The target is a bacterial CBS domain-containing protein, with this sequence: MAAVREVMSETLFTVSPSTTVGEAVALMAQHRVGSMLVMDGTKLAGIFTERDTVRAISQSHDAPSHEVSSWMTQEPMTVGPDEQVEDALKTMLDNGFRHLPVVKDGEVIGIVSIRDLAG

The starting design is an 82-residue minibinder: MKEFKKVTKESGKLLKLVLEIMDIEPEYEELENGEVERPPEKEDDFGILGAEMKDGTFLILVTEEISPEDYEEFVEKVKEEQ

Here is the predicted structure of the unmutated complex.
């Protein structure tokens, strides 16, 4: 059975809490990723996803100018690199998360998406 | 009854980018002939329908699951608002 480190993306794309929804989506499209890690300095403040963008647009006329911090998942649940893919998938499904940061020794080292784990 | 929403052209453009990111075929098209594209079936926690209106705004539906009835209602609403 595969460990999370074997399937995770090690290339991290980050934004600040004050980055706008529009800016974050442009970066996601440019890098072809479905989420941005929201970093406040060295601290993982949240995760902002394509799903958060859909929700923001559906709920607010001026969503593109809103800060990602207003729509992101704050203090997101994380997994370790040695955890099993099946367990990580269960965590994501049980909690409705489609993206999960991978943390080792307090440091974000990767990210997994439900599409990466469901094959 | 699910709530259909009209969003700005700016928001609709971002939604098109998001749909490309989600590996979903764009569901937006110009409704010059009144047709709305049906999204491909997918295993996600929500579905979305969208149509670009002639004035540049978008009509959208975001919900946990798109039923055939939702699709039919969406098409009728698009035609009604043209």
């Amino acid at each position: 059975m595969a460990a999370v480190r074997e399937v995770m993306s090690e290339t991290l794309f980050t934004v600040s809490p004050s980055t706008t929804v529009g800016e974050a989506v442009a970066l996601m499209a440019q890098h072809r990723v479905g989420s941005m890690l929201v970093m406040d300095g060295t601290k993982l403040a949240g995760i902002f996803t394509e799903r958060d963008t859909v929700r923001a647009i559906s709920q607010s006329h001026d969503a593109p100018s809103h800060e990602v911090s207003s729509w992101m998942t704050q203090e997101p649940m994380t997994v370790g690199p040695d955890e099993q893919v099946e367990d990580a998938l269960k965590t994501m499904l049980d909690n409705g998360f489609r993206h999960l940061p991978v943390v080792k020794d307090g440091e974000v080292i990767g990210i997994v998406s439900i599409r990466d784990l469901a094959g | 009854m699910k709530e259909f929403k009209k969003v700005t052209k700016e928001s609709g453009k971002l939604l098109k980018l998001v749909l490309e990111i989600m590996d979903i075929e764009p569901e937006y098209e110009e409704l010059e002939n009144g047709e709305v594209e049906r999204p491909p079936e997918k295993e996600d926690d929500f579905g979305i329908l969208g149509a670009e209106m002639k004035d540049g705004t978008f009509l959208i539906l975001v919900t946990e699951e798109i039923s055939p009835e939702d699709y039919e209602e969406f098409v009728e609403k698009v035609k009604e608002e043209q």

The site is mostly helical. The target's Gly22, Val25, Met28, Ala29, Thr53, Val54 and Ile57 form a largely nonpolar surface, bordered by Pro64 and by polar residues such as Glu50, Arg51, Ser58, His61 and Arg98. The binder lays its first helix across this surface, using Glu10, Ser11, Leu14, Leu17, Val18, Ile21 and Met22. Its Lys5 and Val62 reach in from strands, and Asp45 and Phe46 from a loop.

All the structures and binding effects described here are computed, so however reasonable they look, none has been measured. Each mutant carries one or more swaps in the binder and is compared with the baseline, the best design up to that point.

The first mutant combines Ser11Arg and Leu14Glu in the binding helix. Ser11 rests against the target's Ile57, while Leu14 sits on the target's Gly22, Val25 and Pro64. Predicted binding is reduced. The mutant has no reliable docked arrangement, so its contacts cannot be read. Both swaps bring charge to a nonpolar surface, where shedding water is probably costly, but their effects cannot be separated.

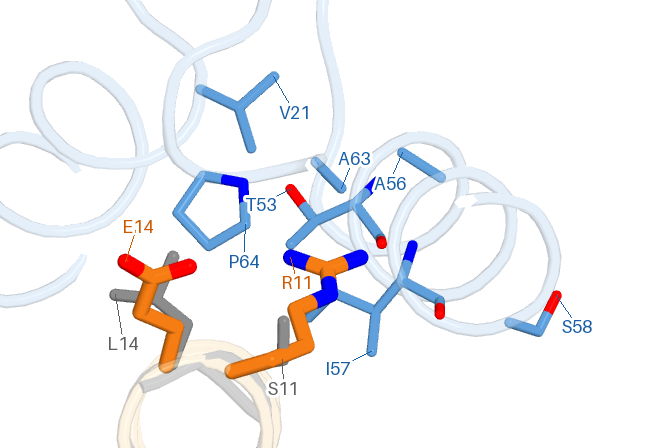
Ser11Arg and Leu14Glu, laid onto the earlier design's pose near the target's Val21, Thr53, Ile57 and Pro64, with old side chains gray, new ones orange and target residues blue. Dashes in these pictures mark polar contacts in a single prediction; the text follows the consensus of the predictions, so the two can differ.

Lys13Asp reverses the charge at a helix position that has no lasting contact with the target. Predicted binding is essentially unchanged, and the baseline stays. Asp13 also finds no partner, which probably explains the tolerance. The binder's Val18 loses its contact with the target's Val25, at no evident cost.

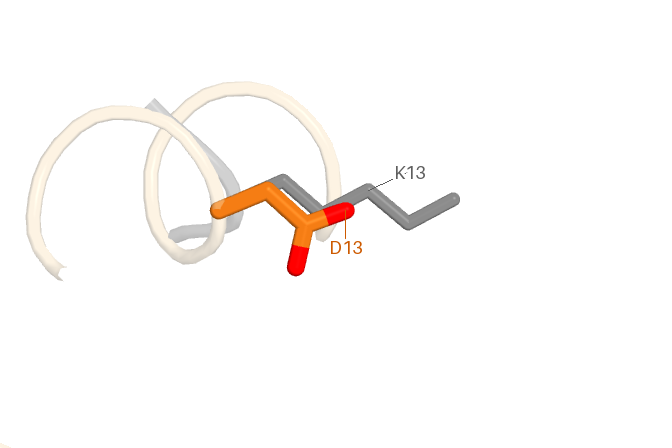
Lys13Asp, with no target residue close enough to draw.

Next come Gly47Ala, in a strand, and Glu64Pro, in a loop. Neither original residue is in regular contact with the target. The pair is superior by the score and becomes the baseline. The new residues stay off the target too, so contacts do not explain the gain. Replacing glycine and introducing proline both restrict backbone motion, and either might help hold the binder in shape.

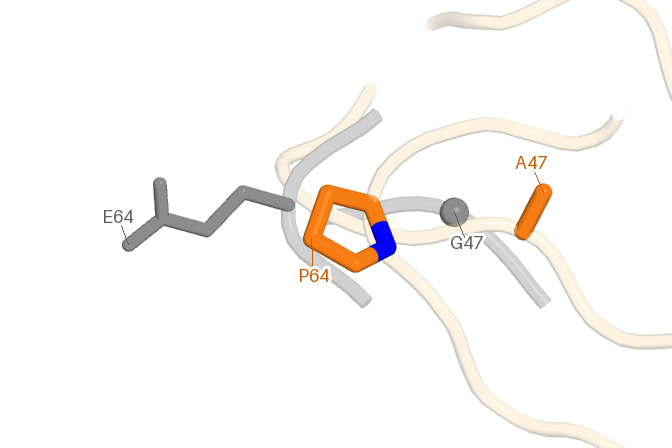
Gly47Ala and Glu64Pro, with no target residue within drawing distance.

Lys13Asp is now tested on this new baseline, where Lys13 still lies clear of the target. The score hardly moves, and the swap is not kept. Asp13 again makes no lasting contact. The same result in both backgrounds suggests that the sign of this charge matters little.

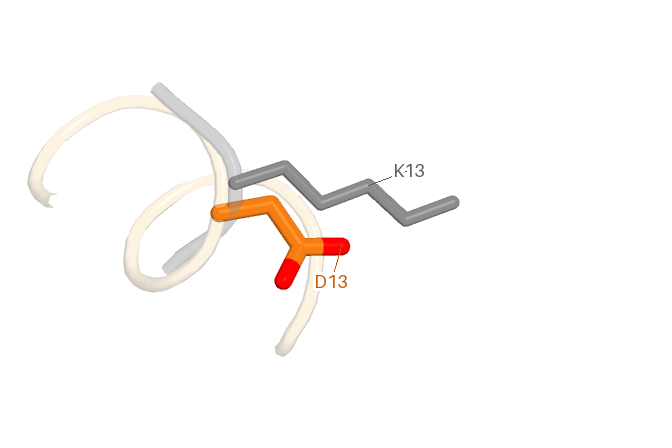
Lys13Asp on the updated baseline, with no target residue near enough to show.

Asp44Glu lengthens an acidic loop residue that forms a salt bridge with the target's Arg51. Predicted binding stays about level, so Asp44 remains. Glu44 keeps the charge but does not maintain the bridge. An exposed ion pair competes with water and often contributes little, which may be the case here.

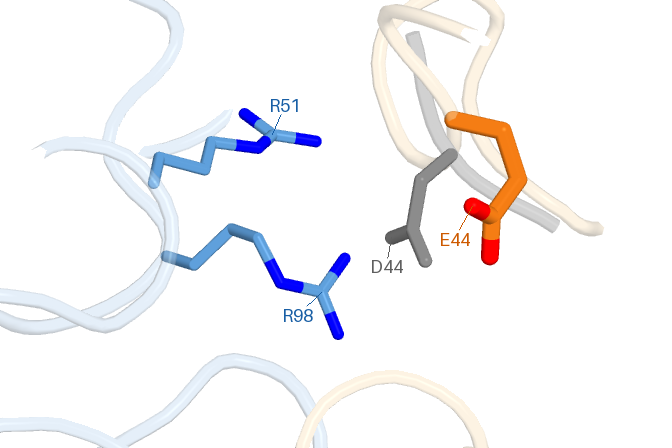
Asp44Glu beside the target's Arg51 and Arg98.

Another mutant joins Glu10Asp with Ser11Met. Glu10 leans on the target's Pro64, and Ser11 on the target's Ile57. The result is a large predicted loss, with no dependable placement of the binder. Aspartate may be too short to stand in for glutamate, or methionine may crowd a space suited to serine. This pair cannot tell us which.

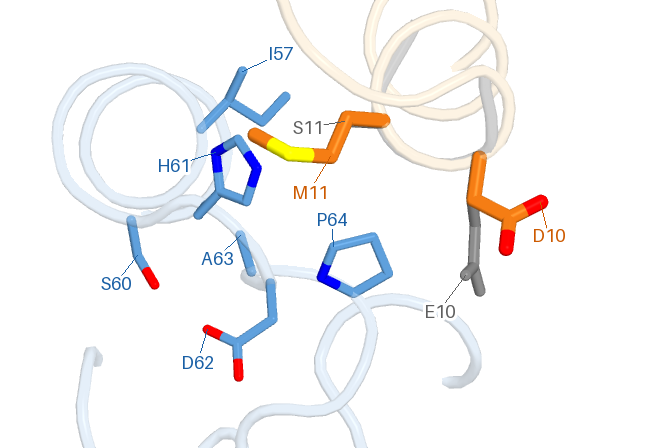
Ser11Met and Glu10Asp near the target's Ile57, His61, Asp62 and Pro64.

Glu10Leu changes only the residue lying against the target's Pro64, trading an acid for a branched hydrocarbon. Predicted binding is sharply reduced, and the binder again cannot be placed with confidence. Leucine might seem a natural neighbor for a proline ring, and the contacts do not explain the loss. Glutamate's combination of reach and a polar tip may matter, since aspartate lacks the former and leucine the latter.

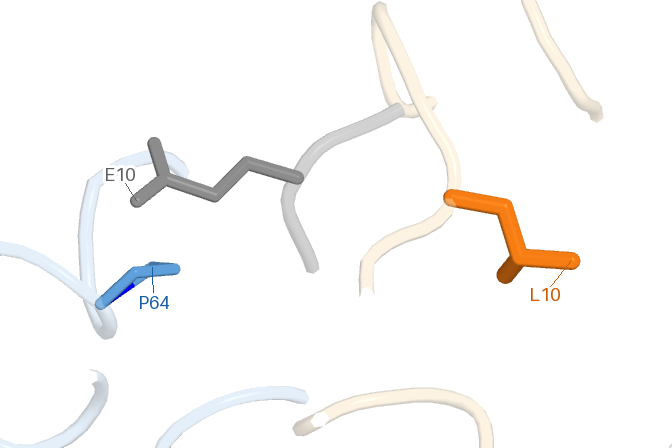
Glu10Leu, laid onto the earlier design's pose beside the target's Pro64.

Lys5Glu and Asp23Leu are made together. Lys5 lies against the target's Ser58 and hydrogen-bonds to its backbone, whereas Asp23 only grazes the target's Arg115. This mutant is inferior by the score. Glu5 merely brushes Ser58, and Leu23 has no regular partner. A carboxylate cannot donate a hydrogen bond to a backbone carbonyl as lysine can, making position 5 the likelier cause, although the other swap may contribute.

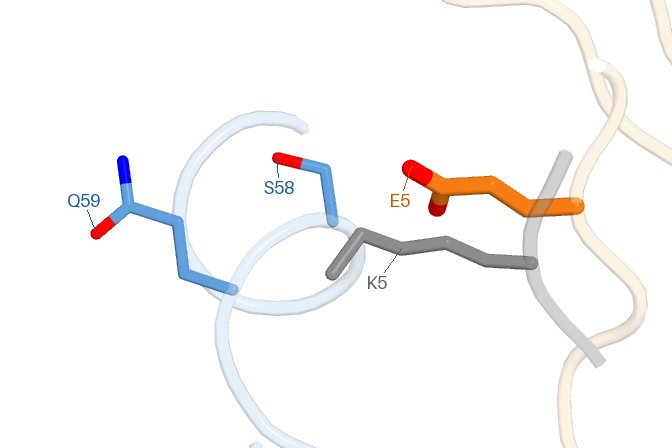
Lys5Glu next to the target's Ser58 and Gln59.

The next mutant carries Met22Glu, Asp23Lys, Asp44Tyr and Ile48Trp. In the baseline, Met22 rests on the target's Glu50 and Arg51, Asp23 skims its Arg115, Asp44 pairs with its Arg51, and Ile48 contacts its Val54. The predicted loss is large, and no trustworthy binding arrangement emerges. Glu22 could repel the target's Glu50, Lys23 could repel the target's Arg115, and tryptophan may not fit where isoleucine does. Tyr44 also gives up the charge needed for a salt bridge. No single swap can be blamed.

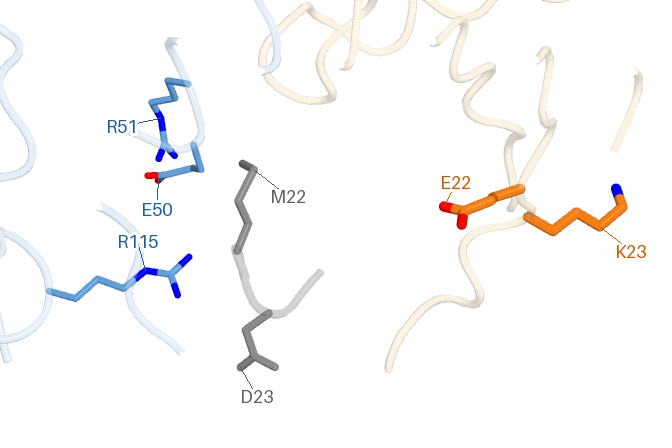
Met22Glu and Asp23Lys, laid onto the earlier design's pose near the target's Glu50, Arg51 and Arg115.

Lys5Leu, Ser11Trp, Leu14Asn and Met22Asn then enter as a group. On the target, Lys5 engages Ser58, Ser11 touches Ile57, Leu14 covers Gly22, Val25 and Pro64, and Met22 meets Glu50 and Arg51. Predicted binding is reduced.

The binder shifts on the site. Trp11 takes over the patch that Leu14 occupied and hydrogen-bonds to the backbone of the target's Gly22, while Asn14 moves to the target's Ala26 and Ala29. Leu5 lands on the target's Ile57, His61 and Pro64. Asn22 still touches the target's Glu50 and gains a backbone hydrogen bond with its Arg98. Meanwhile, the binder's Glu10, Leu17 and Val18 lose their respective contacts with the target's Pro64, Val25 and Thr53. The new interactions apparently do not repay the loss of the original fit.

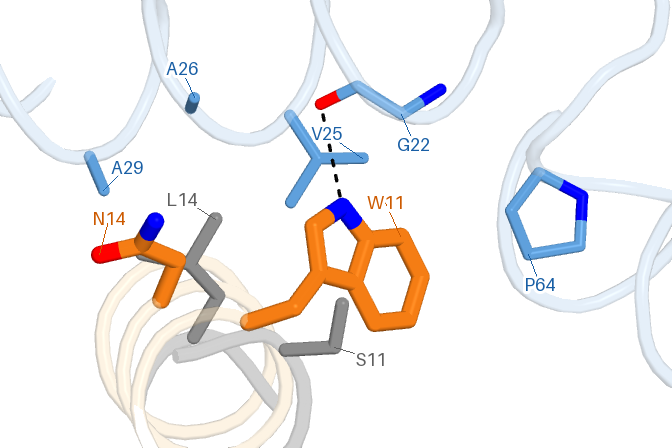
Ser11Trp and Leu14Asn, with the old binder laid onto the new pose, near the target's Gly22, Val25, Ala26, Ala29 and Pro64.

Glu37Phe puts an aromatic ring at a strand position with no consistent target contact. Predicted binding is improved, and the swap joins the baseline. Phe37 does not engage the target either, but contacts change elsewhere. Ser11 leaves the target's Ile57 and hydrogen-bonds to the backbone of its His61, Leu14 reaches its Thr53, and the binder's Ile60 settles on Ile57. Lys5 loses its hydrogen bond to the target's Ser58. The ring may act indirectly, altering the binder's own packing so that it seats a little differently.

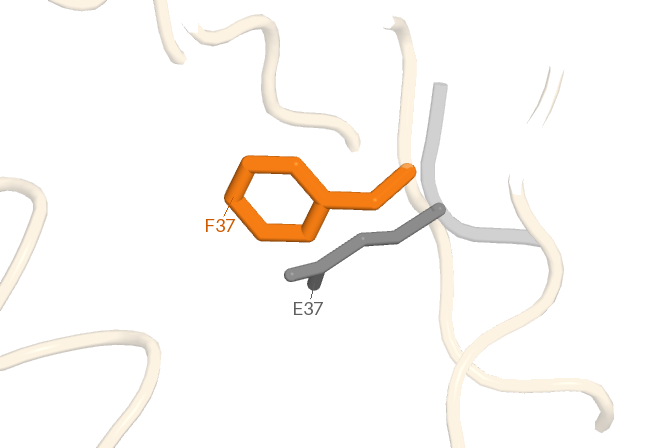
Glu37Phe, with no target residue close enough to appear.

Ile60Met changes the strand residue now resting on the target's Ile57. It brings a predicted loss. Met60 still touches Ile57, but Ser11 returns to that residue and gives up its hydrogen bond to the target's His61, while Leu14 loses the target's Thr53 and Ile57. The compact, branched isoleucine may support the helix's seating better than a longer chain does.

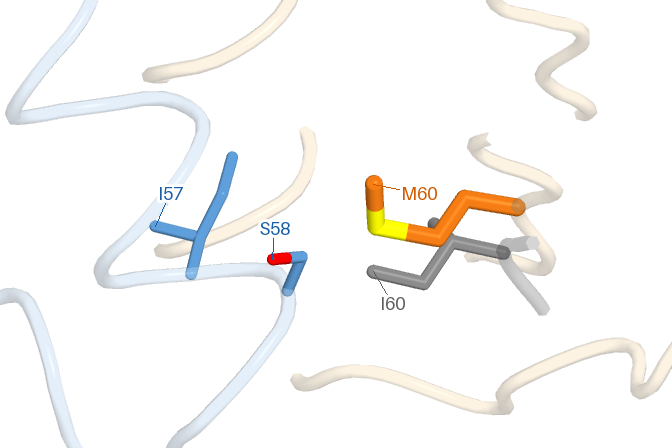
Ile60Met beside the target's Ile57 and Ser58.

Ile60Phe places a ring at the same contact with the target's Ile57. By the score, this mutant is inferior, and Ile60 stays. Phe60 touches the target's Ile57 and Ser58, and the binder's Ser11 and Leu15 also gain contact with Ile57. Yet Ser11 loses the target's His61 and Pro64, and Leu14 loses its Thr53. Methionine and phenylalanine disturb much the same interactions, suggesting that shape matters here beyond being nonpolar.

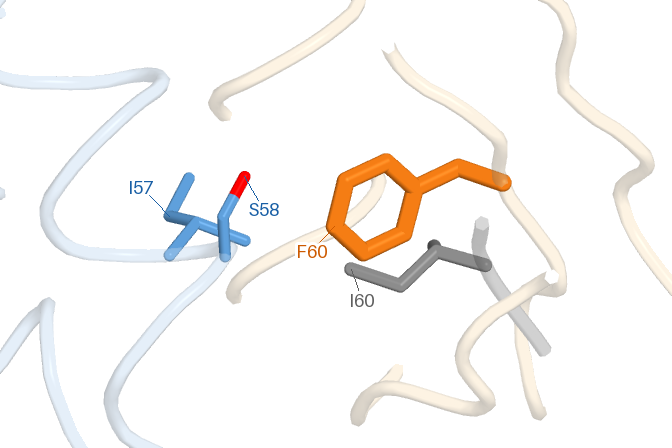
Ile60Phe beside the target's Ile57 and Ser58.

The following mutant combines Lys5Glu, Leu14Phe, Asp44Glu and Ile48Phe. Lys5 touches the target's Ser58, and Leu14 now spans its Gly22, Val25, Thr53, Ile57 and Pro64. Asp44 forms salt bridges with the target's Arg51 and Arg98, while Ile48 just reaches its Val54. Predicted binding is greatly reduced. Glu5, Glu44 and Phe48 hold no lasting contacts, and Phe14 misses Thr53 and Ile57. The binder's Ile60 also comes off Ile57, and Val18 trades the target's Val25 for Val54. Asp44Glu was neutral alone in an earlier baseline, so suspicion falls more on the charge reversal and the bulky rings.

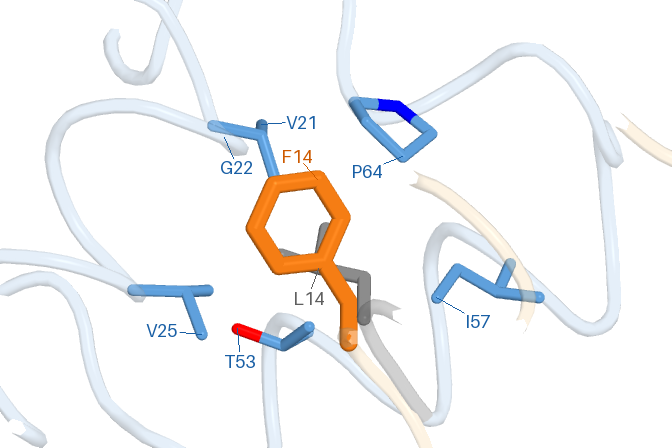
Leu14Phe among the target's Val21, Gly22, Val25, Thr53, Ile57 and Pro64.

Lys16Leu removes a charge from the binding helix, at a position with no regular target partner. There is a predicted gain, and the swap is carried forward. Leu16 remains off the target, so contacts offer no explanation. Leucine favors helices and may steady this one against the rest of the binder.

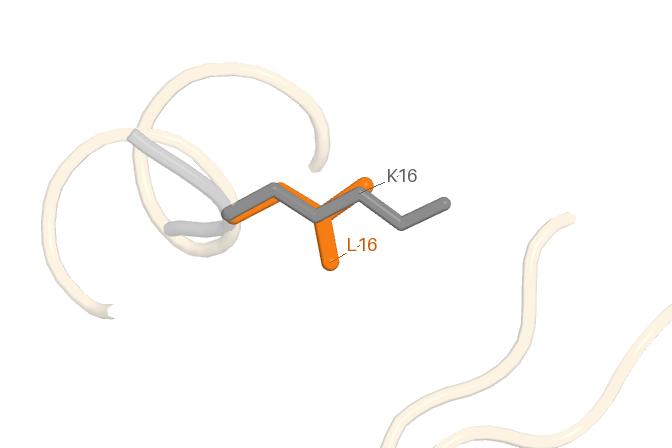
Lys16Leu, with no target residue in drawing range.

Lys5Arg is then combined with Pro39Ala, Glu41Lys and Thr63Ala. Lys5 lies against the target's Ser58, and the other original residues have no lasting target contact. The mutant is superior by the score, and all its swaps enter the baseline. Arg5 hydrogen-bonds to the backbone of Ser58 and rests on the target's Gln59, while Ala39, Lys41 and Ala63 stay clear. In the binder's loop, Glu43 gains a salt bridge with the target's Arg98, and Asp45 now also presses against its Arg51. Arginine's reach and hydrogen-bond donors plausibly help, but the credit belongs to the group.

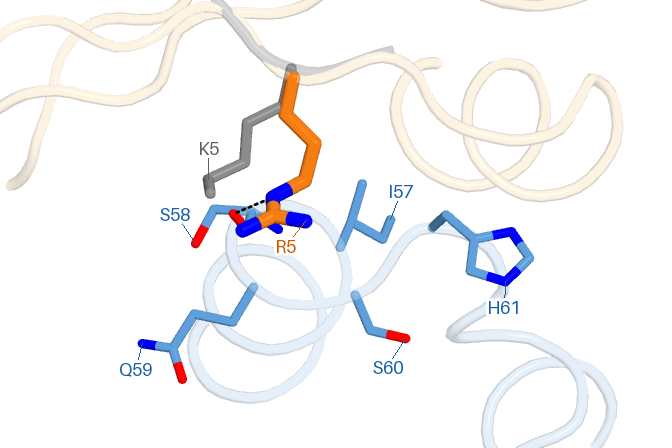
Lys5Arg near the target's Ile57, Ser58, Gln59, Ser60 and His61.

That mutant is the best design overall. It carries Lys5Arg, Lys16Leu, Glu37Phe, Pro39Ala, Glu41Lys, Gly47Ala, Thr63Ala and Glu64Pro. Its interface is modelled with confidence, and its predicted binding is greatly improved over the start.

Its sequence is: MKEFRKVTKESGKLLLLVLEIMDIEPEYEELENGEVFRAPKKEDDFAILGAEMKDGTFLILVAPEISPEDYEEFVEKVKEEQ

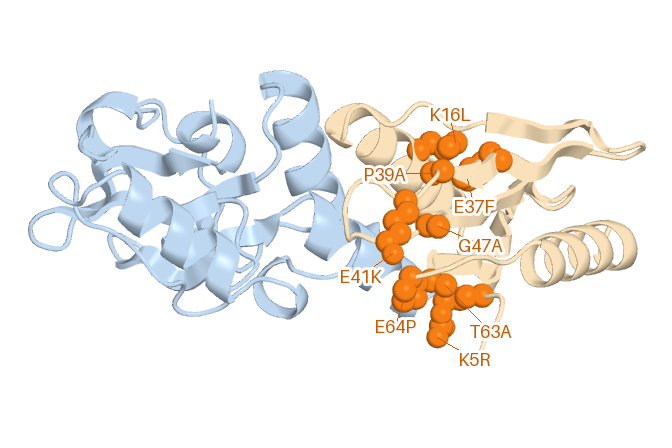
The whole final complex, with the target pale blue, the binder pale orange and side chains that differ from the start as orange spheres.

Against this target, the predictions favor a helix with an aliphatic face. The binder's Leu14 sits centrally, among the target's Val21, Gly22, Val25, Thr53, Ile57 and Pro64. Leu15, Leu17, Val18, Ile21 and Met22 extend the contact surface, while Phe46 and Val62 cover the target's Val54. Binder position 60 prefers isoleucine to methionine or phenylalanine against the target's Ile57.

Around that core, the predictions favor a small polar Ser11, which joins Thr8 in hydrogen-bonding to the backbone of the target's His61. They also favor a long basic residue at binder position 5 beside the target's Ser58, and acids at 43 and 45 facing its Arg98 and Arg51. Glu10 is worth keeping, although it is not among the final contacts.

The swaps to avoid are leucine at binder position 10 and, on the weaker evidence of combined mutants, an acid at 5, bulk at 11 or 48, and polar or aromatic replacements for Leu14 or polar ones for Met22. Most retained swaps lie away from the target, so the predictions favor preserving the helix's contact face while refining the scaffold that holds it.